Substitutions in a minibinder against a Hymenobacter sorting domain

A phenylalanine, exposed on a strand among leucine, valine and arginine side chains, marked the binding site on the target, a T9SS type A sorting domain-containing protein from Hymenobacter. All structures and outcomes here were predicted by a model and, though plausible, were not verified by measurement.

Target sequence: MALARFAAALTPAGVHMTWATATEKNNDRFEVQRSADGQSFQTIGTVKGNGNSSSLREYAFVDGRPFAGQSYYRLRQVDSDGTSAFSPVAAVHARAAGAAFPNPTADAVLLPATLGPAHYRVLNAVGQTLLSGKATGNDRLDLTTLRKGVYFLELTDAAGRTTQRLVRE

Starting binder sequence: DSSYDDSPEERVDNLKSILEAIKAEGIKIPEDLSEQLDEVLEELQEDPKNKKLQKEFARLLEIMMKYVEQ

A model of the two together, with the target as the first chain:
């Protein structure tokens, strides 16, 4: 892999990855990969390569739902014959917004004071979205329409995404 | 309350978020179940509309729910 640069940075839109190649040979695609621990990576998107190129090529990808806290990004360059190589790993640190409380709750939670303008989702344990909307810090999220049970609150703001297990009792 | 019509891709992303939260909270699920969930979810990320993988994941989720809901 002949990268001229490779960077990942937190922006209001999410983690903005940029890279450039000085040359490309048989490059089919880049798989953009993310990890929470720096060891187990998952593909979050794909960017088409330029096959064969002898000039500078610039690329970008935005992870619009990055992890809060420490996360790791890399590229897997896949050639036309299916062979692949990895870029260096770039680490990104997103500030966590904190936790909604109380938990357990009988009726509602307060969103963390440090949460910026955000999108929320309330998920059940099988991954279905039950509630969603916009919110910000110190907003009260009413959970009385949900049955007692276990749910997952996803909060996404400019600083990143967190998911918190909630108990509705 | 209402439920939303998540796309197959969104559903996979939601499930990843759930597993992340479970691991971060330290909820104990059997190691072999955790490995199977991770493996099937990784395969679903590559092919979110695969019905065989969706069924396998649904089976593993039912087992996992016993531990998440106590």
């Amino acid at each position: 892999m002949a990268l001229a640069r490779f960077a990942a940075a937190l922006t209001p839109a999410g983690v903005h990855m940029t890279w450039a190649t000085a040359t490309e040979k048989n490059n089919d695609r880049f798989e953009v990969q993310r990890s929470a621990d720096g060891q187990s990576f998952q593909t979050i998107g794909t960017v088409k390569g330029n096959g064969n190129s002898s000039s500078l090529r610039e690329y970008a990808f935005v992870d619009g739902r990055p992890f809060a806290g420490q996360s790791y990004y890399r590229l897997r360059q896949v050639d036309s014959d299916g062979t692949s190589a990895f870029s260096p790993v770039a680490a990104v640190h997103a500030r966590a917004a904190g936790a909604a409380f109380p938990n357990p709750t009988a009726d509602a939670v307060l969103l963390p004071a440090t949460l910026g303008p955000a999108h929320y989702r309330v998920l059940n344990a099988v991954g279905q979205t039950l509630l969603s909307g916009k919110a910000t810090g110190n907003d009260r999220l009413d959970l009385t329409t949900l049955r007692k049970g276990v749910y997952f609150l996803e909060l996404t703001d400019a600083a990143g995404r967190t998911t918190q297990r909630l108990v509705r009792e | 309350d209402s439920s939303y019509d998540d796309s197959p891709e969104e559903r996979v992303d939601n499930l990843k978020s759930i597993l992340e939260a479970i691991k971060a909270e330290g909820i104990k699920i059997p190691e072999d179940l955790s490995e199977q969930l991770d493996e099937v979810l990784e395969e679903l990320q590559e092919d979110p509309k695969n019905k065989k993988l969706q069924k396998e994941f649904a089976r593993l989720l039912e087992i996992m729910m016993k531990y998440v809901e106590q």

The 70-residue binder laid its first helix across target L123 and F152, and its N-terminal loop along target T129 to L131. Each mutant was compared with the reference, the best design up to that point. Substitutions always refer to the binder.

Mutant 1. S3P replaced an N-terminal serine that grazed target T129 and L130. S17G removed a helix 1 hydrogen bond to target R161, and A58I enlarged a helix 3 residue with no lasting contact. The mutant ranked better and became the reference. P3 rested on target L130, I58 reached target V126, and G17 only brushed target T163. Binder S2 and Y4 also gained hydrogen bonds to the target backbone. Added nonpolar contact and a stiffer loop may both have helped.

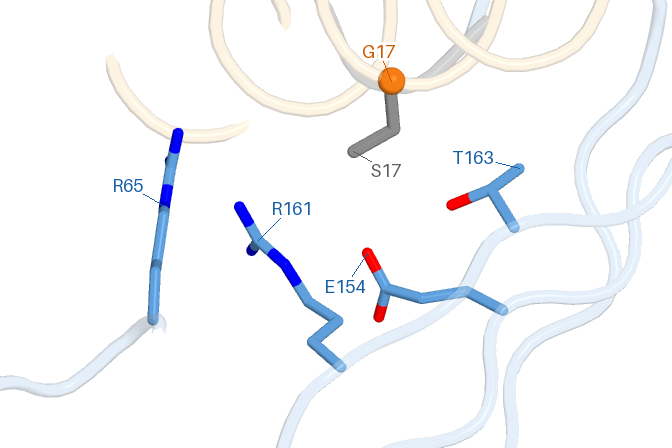
S17G near target R65, E154, R161 and T163, with the old side chain gray, the new one orange and target residues blue. In every panel, a dashed line is a polar contact in that particular model; only those that persist from model to model count as bonds in the text.

Mutant 2. N14D altered a helix 1 asparagine that lay against target L123 and hydrogen-bonded to target R121 and the G127 backbone. It came with E31K, off the interface in helix 2, and M65E, at a helix 3 methionine touching target V150 and F152. Predicted affinity was lower. The pose shifted, with D14 forming salt bridges to target R121 and R161 and E65 to target R165. D14 had lost the backbone bond and sat near the like-charged target E154, which may have outweighed these gains.

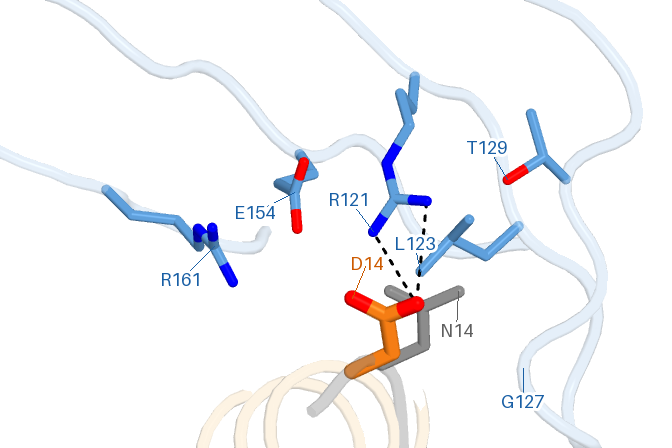
N14D with target R121, L123, G127, T129, E154 and R161.

Mutant 3. M65E again replaced the methionine on target V150 and F152, this time with E10Q in helix 1 and G26A in the following loop, neither then in steady contact. This combination ranked higher, and all three substitutions were carried forward. Q10 lay against target R121, E65 paired with target R165, and A26 stayed clear. An acid plausibly suited this arginine-bearing edge, and its presence here suggested that M65E was not the main liability in mutant 2.

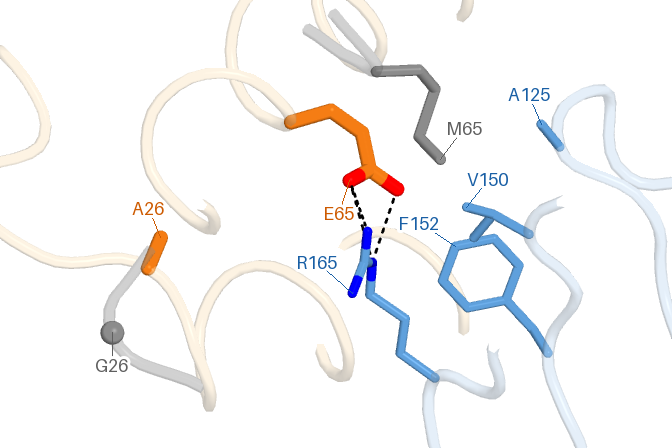
M65E and G26A, with target A125, V150, F152 and R165.

Mutant 4. D13E lengthened a helix 1 acid that paired with target R161 close to target E154. N14D replaced the asparagine bonded to target G127, and E31K changed a noncontacting position. The mutant ranked worse. In a shifted pose, E13 had no stable partner, while D14 bridged to target R121 but again neighboured target E154. Binder S2 and P3 lost their former contacts, so the disturbance apparently spread to the N-terminal loop.

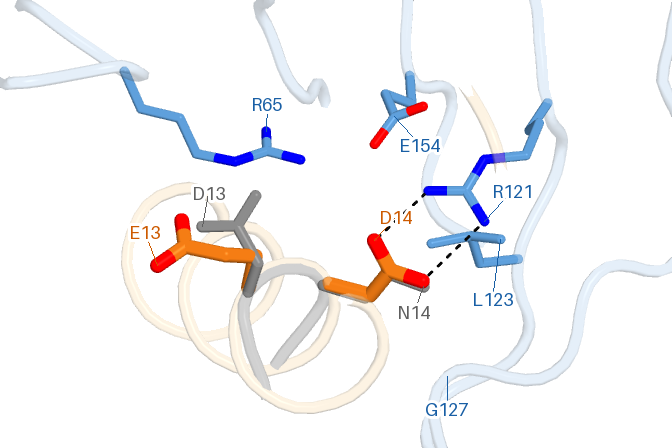
N14D and D13E with target R65, R121, L123, G127 and E154, the old binder superposed on the new pose.

Mutant 5. D13E and N14D, at the residues facing target R161 and G127, were combined with S34N, away from the target in helix 2. By the model, this mutant was less likely to bind. E13 kept the salt bridge and D14 still touched target L123, yet the bond to target G127 was absent and the pose moved. N14D, common to all three shifted mutants so far, was the likeliest cause.

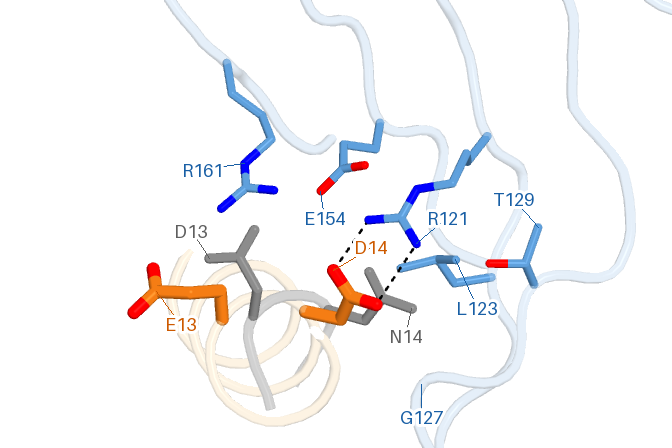
N14D and D13E with target R121, L123, G127, T129, E154 and R161.

Mutant 6. I22V shortened a helix 1 residue on target F152, E65N neutralized the partner of target R165, and E69Q changed a free C-terminal residue. Together they were predicted to weaken binding. V22 still met the ring, but N65 scarcely reached the arginine. The missing charge pair or the smaller nonpolar side chain could have been responsible.

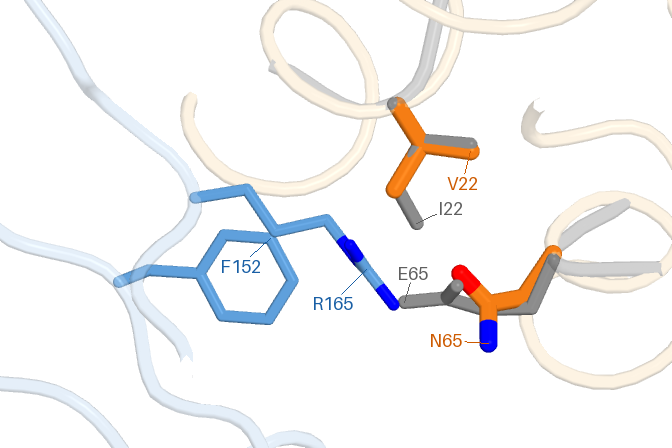
E65N and I22V with target F152 and R165, the old binder superposed on the new pose.

Mutant 7. G17I filled a helix 1 position that brushed target T163, E25K reversed a charge paired with target R165 at the end of that helix, and E69D shortened a noncontacting acid. The result ranked lower. I17 packed against target T163, but K25 made no contact, as expected of a lysine facing an arginine. Binder D6 and Q10 also lost target R121, perhaps because the bulkier residue 17 nudged the helix.

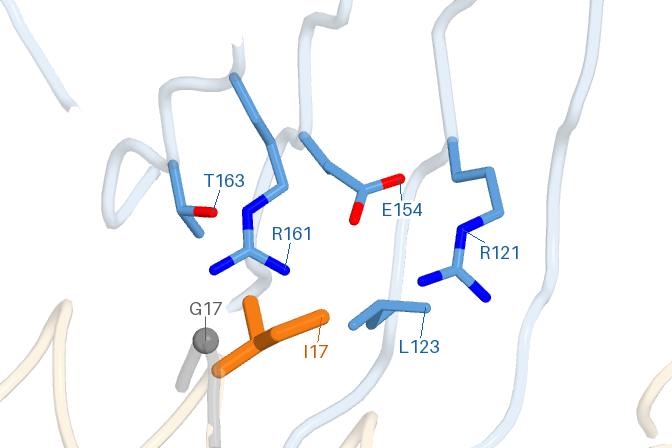
G17I with target R121, L123, E154, R161 and T163.

Mutant 8. R11H changed a helix 1 residue lying on target G127, D13Q removed the charge paired with target R161, and V68Y enlarged a helix 3 residue on target R165. Predicted affinity fell. H11 hydrogen-bonded to the target V126 backbone and Y68 to target R165, while Q13 simply leaned on target R161. The new hydrogen bonds may not have repaid the lost polar pairing at position 13.

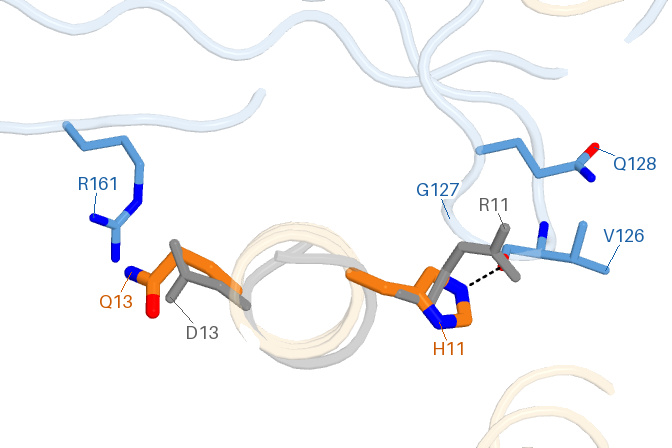
R11H and D13Q with target V126, G127, Q128 and R161.

Mutant 9. D1R altered the first residue, which grazed target Q128. P3F replaced the proline on target L130, and E65F the acid paired with target R165. The mutant ranked below the reference. R1 found no partner, F3 stayed on target L130, and F65 packed against target A125 and F152. Binder Y4 lost its bond to target S132. The extra aromatic contact apparently did not offset the polar losses.

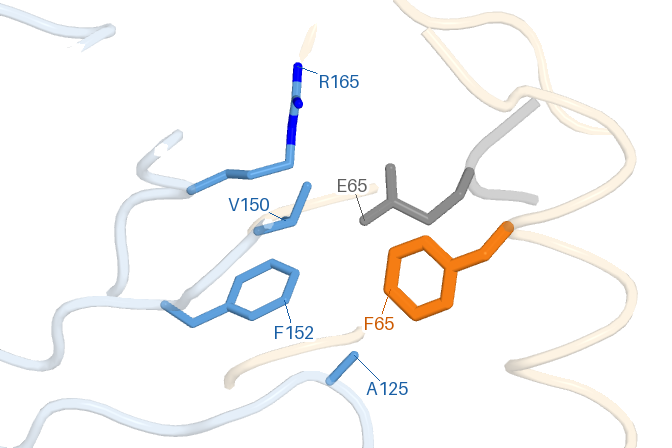
E65F with target A125, V150, F152 and R165.

Mutant 10. P3Y replaced the proline on target L130, and N14D the asparagine bonded to target G127. D6I removed an N-terminal loop acid that paired with target R121 and hydrogen-bonded to target T129. The model made binding less likely. Neither Y3 nor I6 held a contact, and D14 again sat near target R121 and E154. Isoleucine could not reproduce the polar bonds of D6, which probably compounded the cost at position 14.

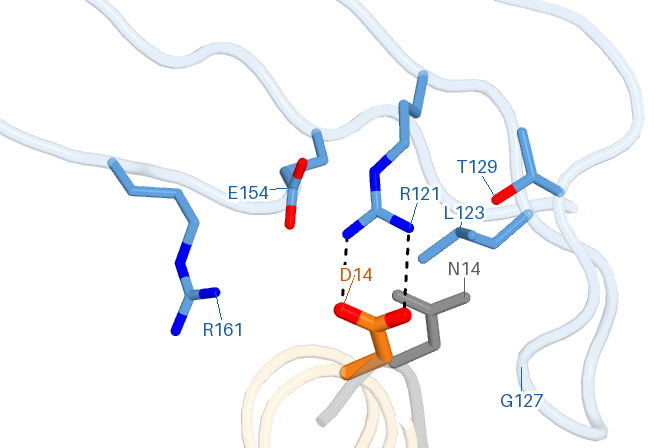
N14D with target R121, L123, G127, T129, E154 and R161.

Mutant 11. Y4V shrank the loop tyrosine that spanned target T129 to S132. N14F put a ring at the position bonded to target G127, and E65Q neutralized the partner of target R165. This mutant ranked far worse. No reliable pose emerged, so new contacts could not be assigned. Losing the tyrosine's broad surface and crowding the target loop were both plausible causes.

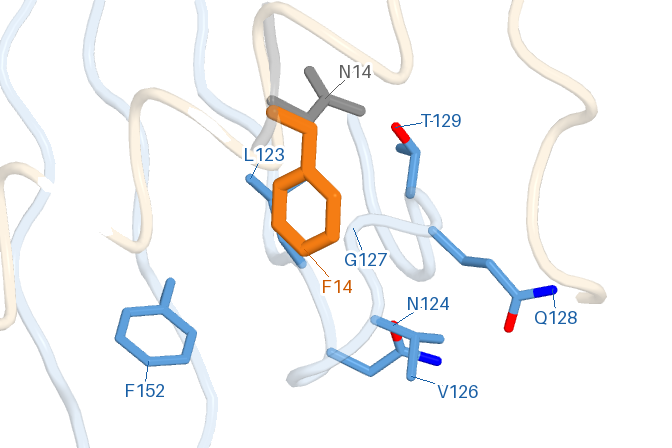
N14F with target L123, N124, V126, G127, Q128, T129 and F152, the mutant superposed on the earlier design's pose.

Mutant 12. Y4D put an acid in place of that same tyrosine. In helix 1, Q10N shortened the residue on target R121, and L15I reshaped the one on target V126 and G127. Predicted affinity was much lower. I15 kept its contacts, but D4 and N10 had none, and the binder changed pose. Together with mutant 11, this suggested that the leucine-rich target strand needed a large side chain at position 4.

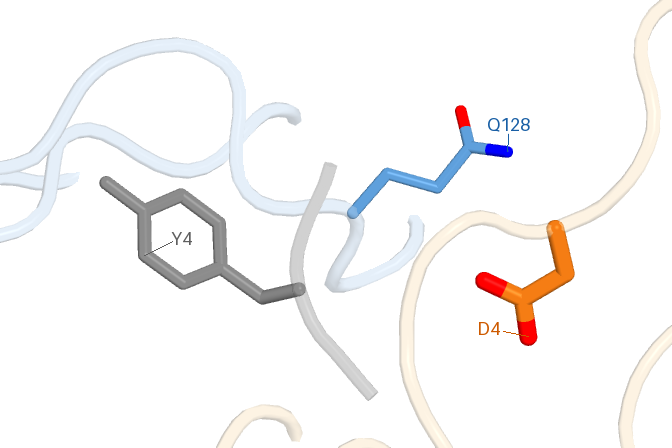
Y4D with target Q128, the old binder superposed on the new pose.

Mutant 13. R11L changed the residue over target G127, E25Y replaced an acid paired with target R165, and E69D altered the free tail. The substitutions were predicted to weaken binding. L11 and Y25 touched the same partners as before, but the salt bridge from position 25 was gone, as was that between binder D6 and target R121. Both losses echoed mutant 7 and may explain the decline.

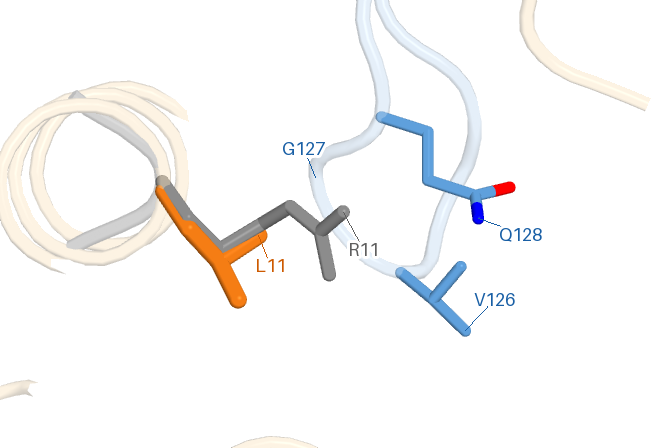
R11L with target V126, G127 and Q128.

Mutant 14. D1N and P3V changed loop residues at target Q128 and L130, while I18F enlarged the helix 1 residue seated on target L123 and F152. The ranking dropped sharply. F18 kept both partners and N1 reached target L131, but V3 made only glancing contact, and binder S2 and Y4 lost contacts. The ring may have been too bulky for this central position, although the contacts alone did not explain so large a fall.

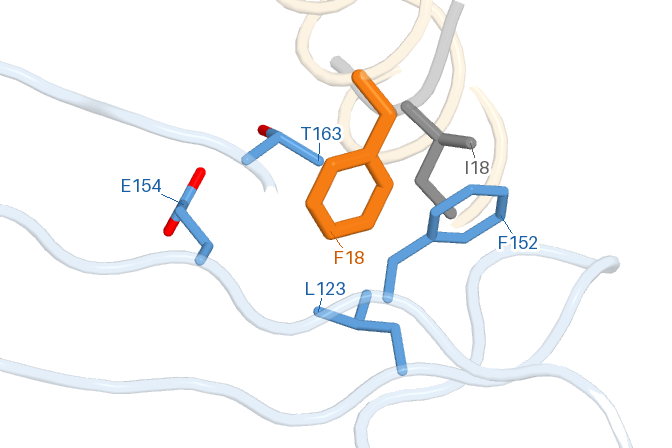
I18F with target L123, F152, E154 and T163, the old binder superposed on the new pose.

Mutant 15. P3F replaced the proline on target L130, Y4F removed the hydroxyl from the tyrosine bonded to target S132, and I58V trimmed the helix 3 residue on target V126. The ranking was essentially unchanged, and the reference was retained. F3 touched only lightly and V58 kept its partner. F4 still covered target T129 to S132 and formed a backbone hydrogen bond with target T129, suggesting that the ring mattered more than the hydroxyl.

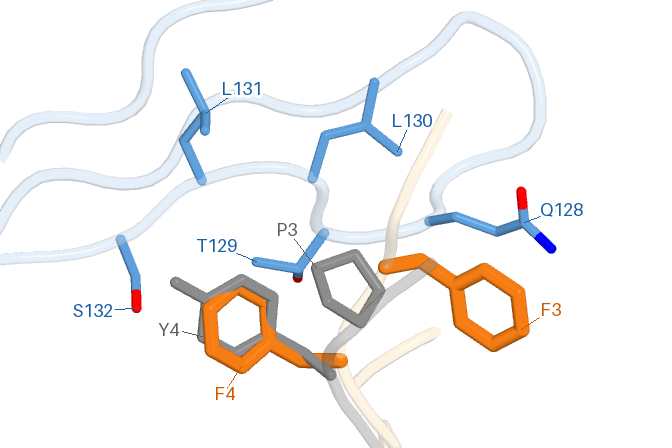
Y4F and P3F with target Q128, T129, L130, L131 and S132.

Mutant 16. Three helix 1 residues changed: R11K over target G127, D13N opposite target R161, and L15F on target V126 and G127. Predicted affinity stayed about level, and none was adopted. K11 lost contact, N13 hydrogen-bonded to target R161, and F15 touched only target G127. Binder L61 took up target V126 and E20 paired with target R161, while E65 lost its salt bridge. These exchanges seemed to balance.

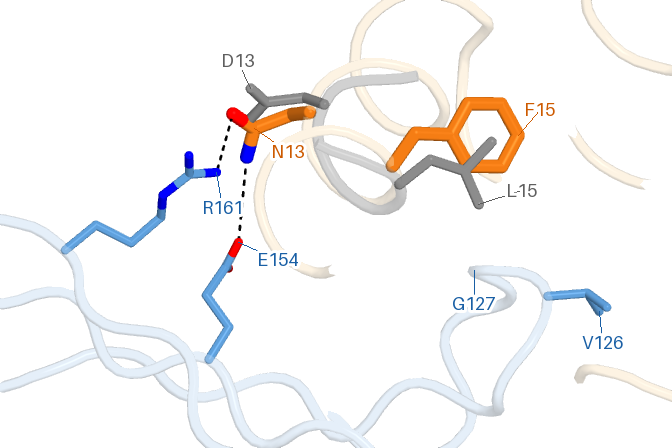
D13N and L15F with target V126, G127, E154 and R161.

The best design overall was mutant 3, which carried S3P, E10Q, S17G, G26A, A58I and M65E. It ranked above the start and had a confidently predicted interface.

Final binder sequence: DSPYDDSPEQRVDNLKGILEAIKAEAIKIPEDLSEQLDEVLEELQEDPKNKKLQKEFIRLLEIMEKYVEQ

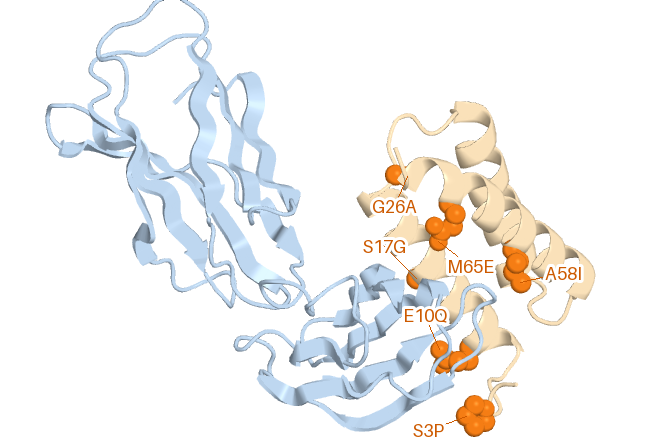
The final complex, with the target pale blue, the binder pale orange and side chains differing from the start as orange spheres.

Because substitutions were always grouped, preferences at single positions remained inferences. The predictions favored an aromatic ring at binder position 4 along target T129 to S132, with D6 bonded to target T129 and R121. They favored a neutral N14 against the target G127 backbone, aliphatic I18 and I22 on target F152, and nonpolar residues at 15 and 58 beside the target V126–G127 loop. Acids at 25 and 65 suited target R165, although the latter salt bridge could be lost without net cost, and a short aspartate or asparagine at 13 suited target R161. The changes to avoid, by the model, were a small residue at 4, an acid at 14 near target E154, a bulky ring at 14 or 18, and loss of the acid at 25.